# Substitutions in a minibinder against a Paracoccus Lrp/AsnC regulator

The target is an Lrp/AsnC family transcriptional regulator from Paracoccus.

Target sequence: MLDDTDRRILRHLLADPQADNAALADRAGVTTATLWRRLDRLRDRGILRATEARIDWRALGYAVEVSLRFTLDKTEPRAFDRFTAAARQLPEVIEIQTFLGSVDIRLSVIARDMGDWQRIYRDRILGLPHVTDIEPLMLVATIKDTAELTL

Starting binder sequence: GELTLREEVDRMIDEAEEMIENFDPDETYAFRFRMRISDGREIFLLRQDTAVALVEFLAAGGDEEERARHLEEFRELARELRELVEEQERRQ

Co-folded model of the target and the binder:
Amino acid sequence: MLDDTDRRILRHLLADPQADNAALADRAGVTTATLWRRLDRLRDRGILRATEARIDWRALGYAVEVSLRFTLDKTEPRAFDRFTAAARQLPEVIEIQTFLGSVDIRLSVIARDMGDWQRIYRDRILGLPHVTDIEPLMLVATIKDTAELTL
Amino acid sequence: GELTLREEVDRMIDEAEEMIENFDPDETYAFRFRMRISDGREIFLLRQDTAVALVEFLAAGGDEEERARHLEEFRELARELRELVEEQERRQ
């Protein structure tokens, strides 16, 4: 269970993820030793994870990232819960975005190359439950020297 | 209004052809298309494969040989996609 100190630490971490531990401890009103122990506990409990925003997926061999907008079956009251549970189990899904009051969900999916993306699409994405529509967004920029695809 | 499957496919291919015709290696391209699950698995996969061929054409940049290969693939897939949609319409 999160106490007030844990909540203060998390609020300041979210506000400035690049802050060093000394700055974060000062803003949260704790010692650096207390900060370290609290963060370690939050990681052990699965509440705090290394942010995916700090991972360079291309450096790890994932050349393709695709953004997909899903529209879910509005007549199924459990669509959102079932879809998100299934999506969370896909290792290639690195982000799930939702909007308040919306049944539309955006996934960010990584792949090693376009052939890998086609296999992931066929074998995993099309199996997600309660989907009525899929809208891929494919962006291509900086083609001259290195092909960087944001799909 | 909502477009028919044929209109959605024609729009998708026409937009892709415009990008190919006006290709500029310094440009950023955004390619977006909507697919309904009710359109069927074969249509669904072929639309995705066609979009991938376009993206690979754009990503090849200055590599003329690679662009030509992906263009040939795109046009073959686009032709197959149009034929499949037309056949499906005739059966309905």

All structures here, and all gains, losses and neutral effects, are computed rather than measured.

## Glutamine 48 to aspartate

In terms of predicted binding, changing the binder's glutamine 48 to aspartate is a large step backward from the starting design. Gln48, in helix 2, rests against the target's Tyr121, whereas the variant cannot be placed reliably on the target. A shorter, negatively charged side chain probably suits this aromatic neighbourhood poorly. The starting design stays.

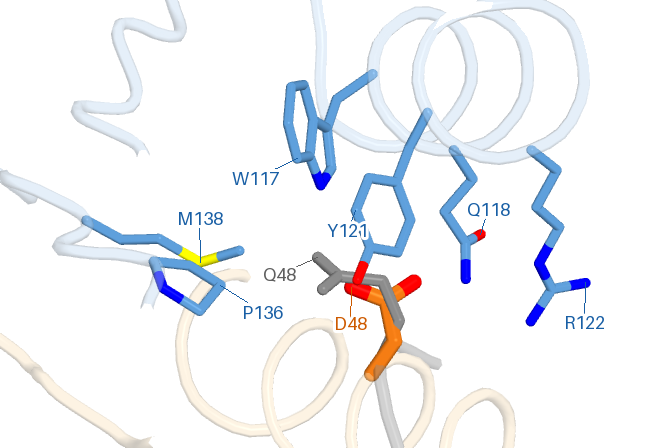
Glutamine 48 to aspartate, with the old side chain in gray, the new one in orange, and target residues including Trp117, Tyr121 and Pro136 in blue. These views use one predicted model apiece and draw its polar contacts as dashes; the text follows the consensus of the predictions, so the two can differ.

## Tyrosine 29 to leucine

Due to the substitution of tyrosine 29 to leucine, the modelled interaction is undermined. Either residue, in binder strand 1, makes a backbone hydrogen bond with the target's Val140. Leucine also leans on that valine, and binder Ala30 meets target Leu137, while binder Thr28 loses target Ala141. These exchanges do not clearly explain the loss. Tyrosine stays.

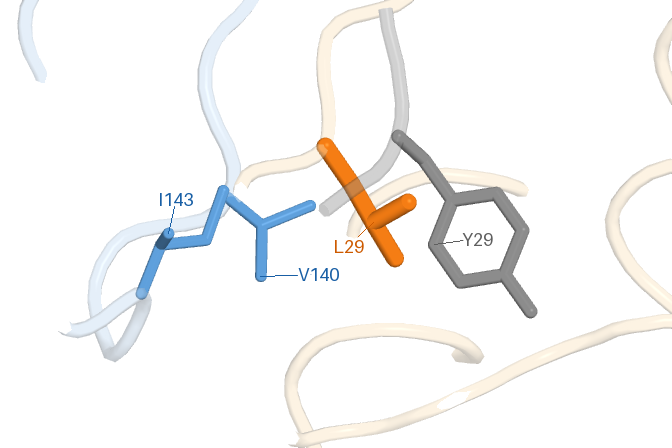
Tyrosine 29 to leucine, beside target Val140 and Ile143.

## Glutamine 48 to methionine

When glutamine 48 to methionine is introduced into the starting design, predicted binding is greatly improved. Glutamine lies against target Tyr121; methionine keeps that contact and also reaches Trp117 and Pro136. Its flexible, nonpolar side chain likely fits among these rings without the cost of burying a polar group. This variant becomes the best design so far.

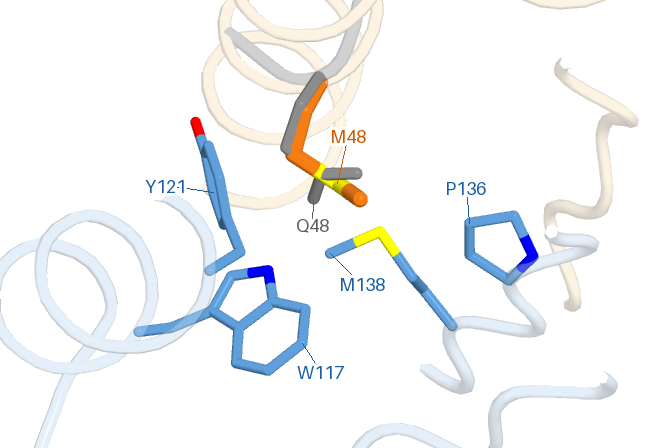
Glutamine 48 to methionine, with target Trp117, Tyr121, Pro136 and Met138.

## Leucine 58 to proline

For computed binding, leucine 58 to proline is a major setback from the best design so far. Leu58, in helix 2, sits against target Val140, and the variant yields no trustworthy bound arrangement. Proline lacks both leucine's reach and the backbone amide hydrogen a helix uses, so it may disturb the contact and the helix together. It is not kept.

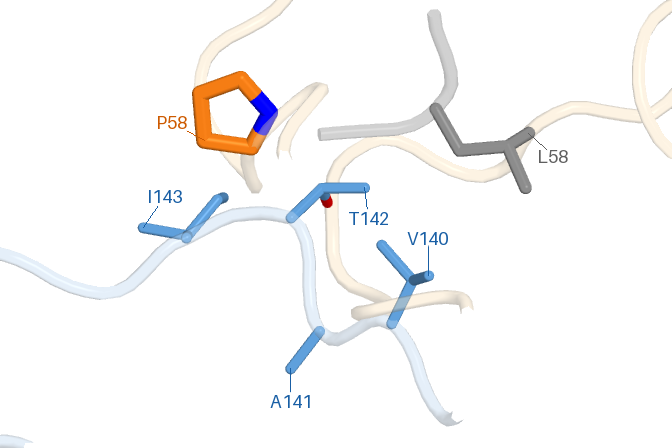
Leucine 58 to proline, with the variant overlaid on the earlier design's pose near target Val140, Ala141 and Thr142.

## Leucine 58 to threonine

With leucine 58 changed to threonine, the predicted interaction is severely undermined. Threonine only grazes target Val140. Binder Phe31 and Phe33 gain contacts with target Val140 and Met138, respectively, but binder Arg32 loses its salt bridge to target Glu135. Together with the proline result, this suggests that position 58 needs a sizeable hydrophobic residue that is comfortable in a helix. Leucine stays.

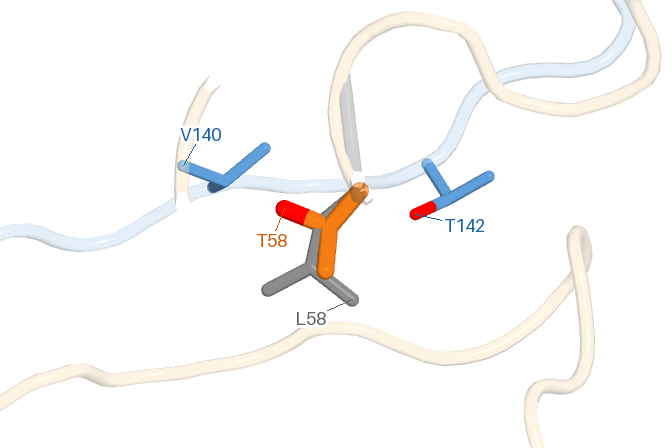
Leucine 58 to threonine, beside target Val140 and Thr142.

## Proline 25 to asparagine

When proline 25 to asparagine is introduced, expected binding is essentially unchanged. This loop position trades a backbone hydrogen bond to target Thr142 for glancing contact with Thr142, Ile143 and Lys144. The salt bridge from binder Asp49 to target Arg122 also disappears, without evident cost. The substitution is not carried forward.

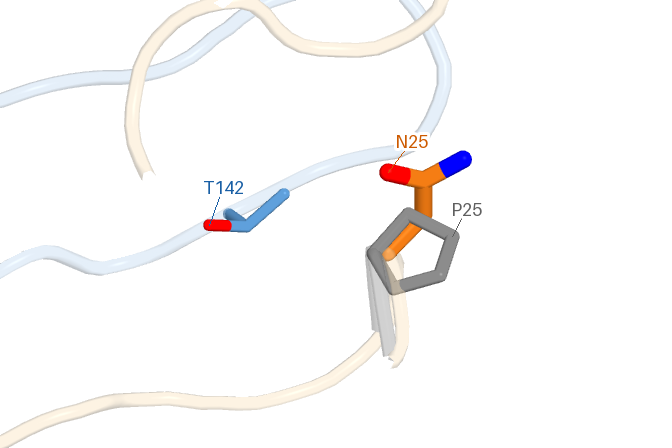
Proline 25 to asparagine near target Thr142, with the old binder overlaid on the new pose.

## Methionine 35 to tyrosine, methionine 48 to phenylalanine, aspartate 49 to tyrosine

In terms of predicted binding, combining methionine 35 to tyrosine, methionine 48 to phenylalanine and aspartate 49 to tyrosine is a large step backward. Beforehand, binder Met35 and Met48 both touch target Pro136, and binder Asp49 makes polar contacts with target Gln118, Tyr121 and Arg122. Afterward, no dependable complex emerges. The added rings may overcrowd the region, but no single substitution can be blamed, and none is kept.

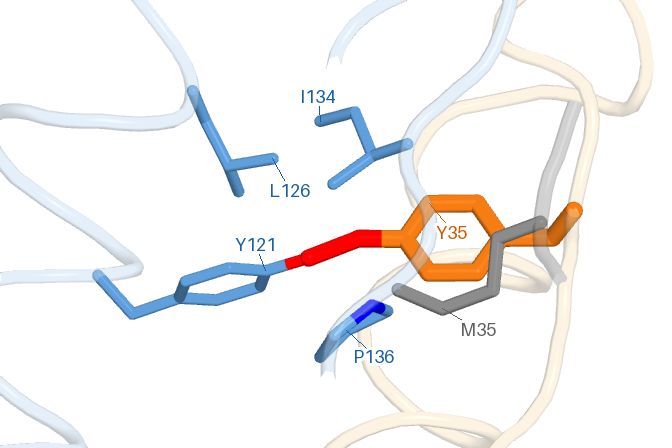
Methionine 35 to tyrosine, with target Tyr121, Leu126, Ile134 and Pro136.

## Valine 52 to tyrosine

Due to the change of valine 52 to tyrosine, the modelled interaction is badly undermined. Valine, in helix 2, nestles against target Met114 and Gln118, while tyrosine retains only Met114. Binder Arg41 and Ala51 gain contacts, but binder Leu45, Asp49 and Val55 lose links to target Leu126, Arg122 and Met114, respectively. The bulky ring plausibly shifts how the helix sits. Valine stays.

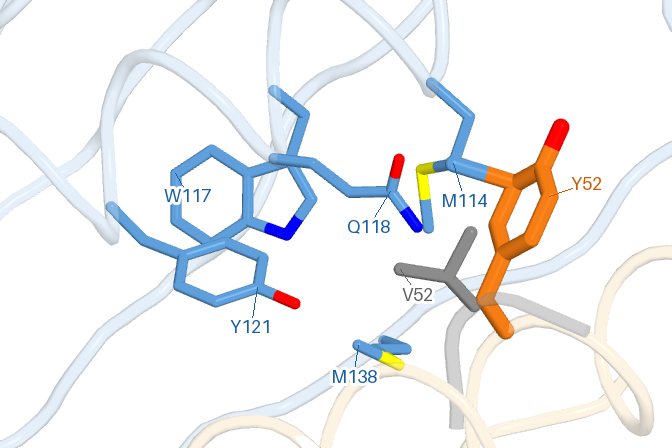
Valine 52 to tyrosine, with target Met114, Trp117, Gln118 and Tyr121.

## Tyrosine 29 to valine, phenylalanine 31 to tyrosine, phenylalanine 44 to tyrosine

When tyrosine 29 to valine, phenylalanine 31 to tyrosine and phenylalanine 44 to tyrosine are introduced together, predicted binding is weakened. Strand positions 29 and 31 keep their backbone hydrogen bonds to target Val140 and Met138. In helix 2, position 44 holds on to target Leu126 but loses Ile134, while binder Met48 gains target Met138. A hydroxyl may be unwelcome in the nonpolar patch around position 44, though its effect is not isolated. The set is dropped.

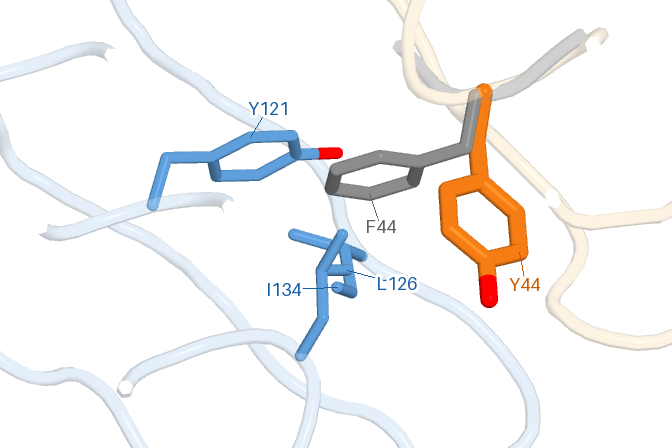
Phenylalanine 44 to tyrosine, with target Tyr121, Leu126 and Ile134.

## Threonine 28 to valine

For computed binding, threonine 28 to valine is neither a gain nor a loss. In the best design so far, this loop threonine just brushes target Val140. Valine settles against target Ala141, and binder Asp49 loses its salt bridge to target Arg122. The new nonpolar contact brings no apparent net benefit, and valine is not adopted.

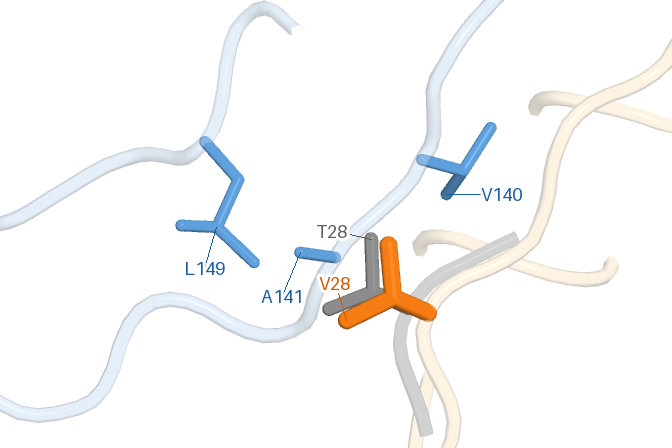
Threonine 28 to valine, near target Val140, Ala141 and Leu149.

## Phenylalanine 23 to tryptophan

With phenylalanine 23 changed to tryptophan, the predicted interaction is undisturbed. Neither ring makes lasting contact with the target from this loop position, which probably explains the indifference. Phenylalanine stays.

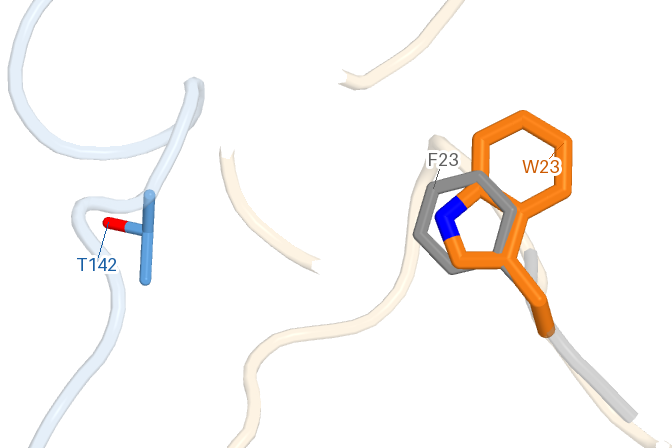
Phenylalanine 23 to tryptophan, shown with target Thr142.

## Valine 52 to methionine

When valine 52 to methionine is introduced, modelled binding is weakened. Methionine keeps valine's contacts with target Met114 and Gln118 and extends to Trp117 and Tyr121, while binder Ala51 gains target Met138. The contacts alone therefore do not explain the loss. As with tyrosine, the larger side chain may fit less comfortably than valine, which is retained.

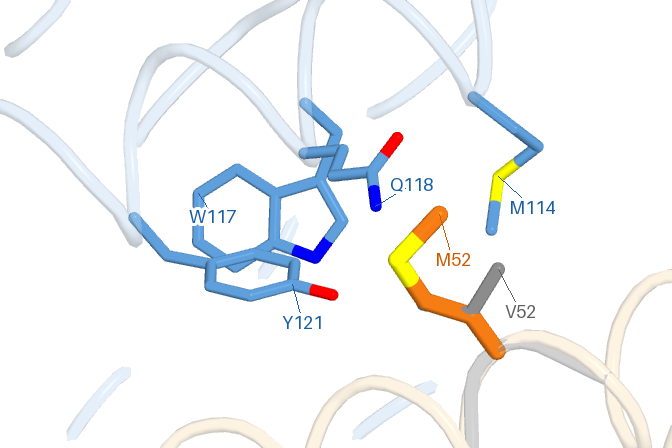
Valine 52 to methionine near target Met114, Trp117, Gln118 and Tyr121, with the old binder overlaid on the new pose.

## Arginine 32 to lysine, alanine 51 to glutamate, glutamate 56 to aspartate

In terms of expected binding, combining arginine 32 to lysine, alanine 51 to glutamate and glutamate 56 to aspartate is a large step backward. Beforehand, binder Arg32 lies along target Leu137 and forms a salt bridge with Glu135. In the binder's helix, Ala51 skims target Met138 and Glu56 rests on target Met114. The variant has no reliably modelled binding mode. A new charge beside nonpolar Met138 is one possible cause, but the substitutions are not tested separately. None is kept.

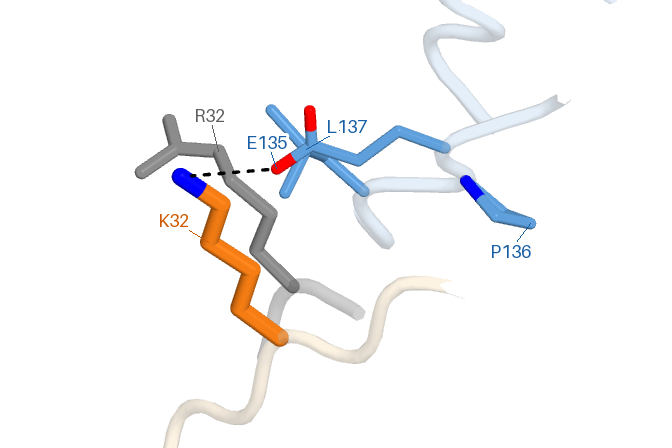
Arginine 32 to lysine, with target Glu135, Pro136 and Leu137.

## Arginine 34 to lysine

After the substitution of arginine 34 to lysine, the computed interaction is undisturbed. Lysine preserves this strand position's salt bridge to target Asp133 and also lies against it, suggesting that either positive side chain serves. Binder Asp49 again loses its salt bridge to target Arg122 without a clear penalty. Arginine stays.

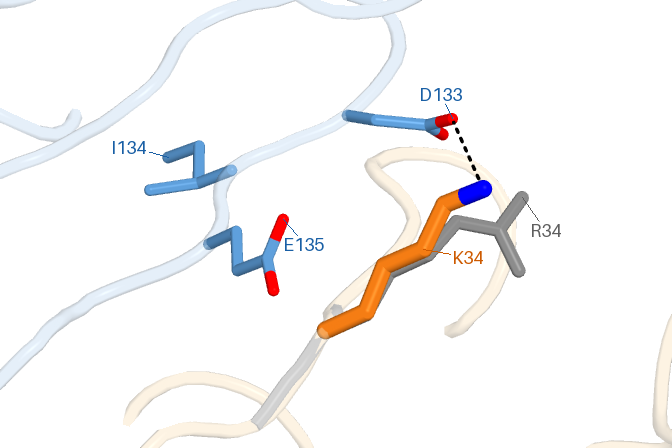
Arginine 34 to lysine, with target Asp133, Ile134 and Glu135.

## Phenylalanine 31 to valine, isoleucine 37 to valine, valine 55 to leucine

When phenylalanine 31 to valine, isoleucine 37 to valine and valine 55 to leucine are introduced together, predicted binding is weakened. Position 31 keeps its backbone bond to target Met138, which binder Phe33 now touches, and position 55 still meets target Met114, Met138 and Val140. Loop position 37 retains target Val131 and Thr132 but no longer reaches Ile134. Trimming hydrophobic side chains may loosen the fit, although the individual effects are unresolved. The set is dropped.

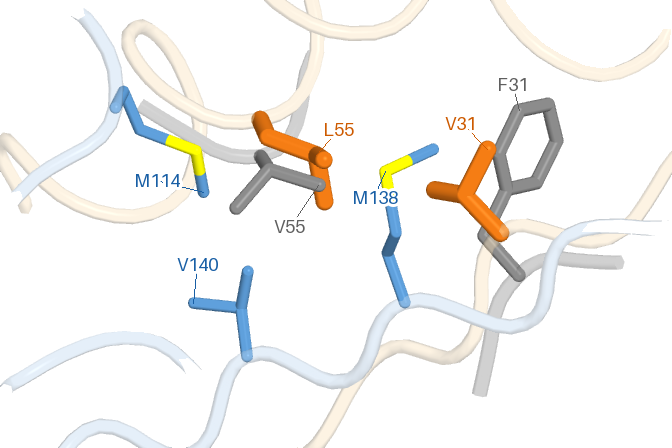
Valine 55 to leucine and phenylalanine 31 to valine, with target Met114, Met138 and Val140.

## Threonine 28 to serine, methionine 35 to valine, alanine 59 to glutamate

In terms of predicted binding, combining threonine 28 to serine, methionine 35 to valine and alanine 59 to glutamate is an improvement over the best design so far. Where threonine only brushes target Val140, Ser28 hydrogen bonds to target Asp145 and the backbone of Thr142. Val35 keeps the backbone bond to target Ile134 but gives up methionine's side-chain contacts with Ile134 and Pro136. Glu59 rests against target Val140, which alanine scarcely reaches.

Elsewhere, binder Arg41 bonds to the backbone of target Arg122 and binder Val52 meets target Tyr121, while binder Val55 loses target Val140. The new hydrogen bonds may contribute, but the gain belongs to the whole set, which is carried forward.

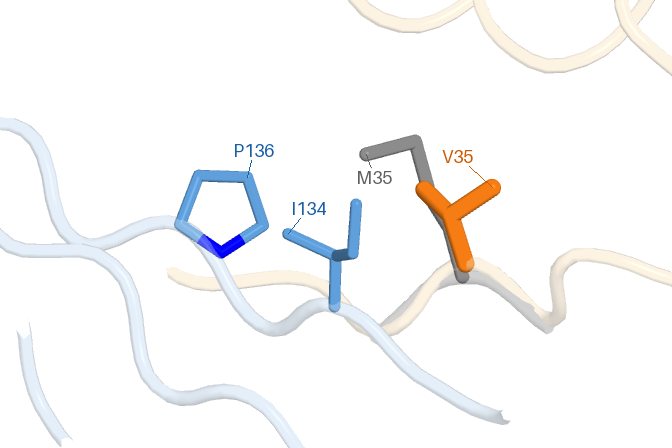
Methionine 35 to valine, beside target Ile134 and Pro136.

## The resulting design

The best design overall combines glutamine 48 to methionine with threonine 28 to serine, methionine 35 to valine and alanine 59 to glutamate. It is predicted to bind far better than the starting design, and its interface is modelled with confidence.

Final binder sequence: GELTLREEVDRMIDEAEEMIENFDPDESYAFRFRVRISDGREIFLLRMDTAVALVEFLEAGGDEEERARHLEEFRELARELRELVEEQERRQ

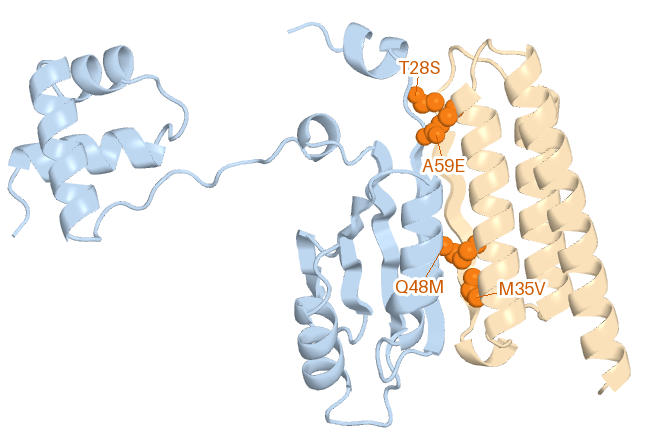
The whole final complex, with the target in pale blue, the binder in pale orange and side chains that differ from the start as orange spheres.

## What this target wants from a binder

The predictions favor a binder strand that pairs with the target's strand from Thr132 to Val140, through backbone hydrogen bonds at binder positions 29, 31, 33 and 35 and loop position 37. Positive side chains at 32 and 34 meet target Glu135 and Asp133, with lysine doing about as well as arginine at 34. Side chains matter even when the pairing survives, since tyrosine outperforms leucine at 29.

On binder helix 2, the clearest preference is for flexible, nonpolar methionine at 48, against target Trp117, Tyr121 and Pro136. The predictions also favor compact valine at 52, beside target Met114 and Gln118, and leucine at 58, against target Val140. Binder Phe44 and Ile37 cover target Ile134, but their support comes only from combined substitutions, as does that for binder Ser28, Val35 and Glu59.

The models argue against aspartate at 48, bulkier residues at 52, and proline or threonine at 58. They tolerate the single loop substitutions tried at 23, 25 and 28, and the salt bridge from binder Asp49 to target Arg122 appears dispensable. Extra contacts alone do not ensure better predicted binding, so each side chain should match the size and polarity of its site.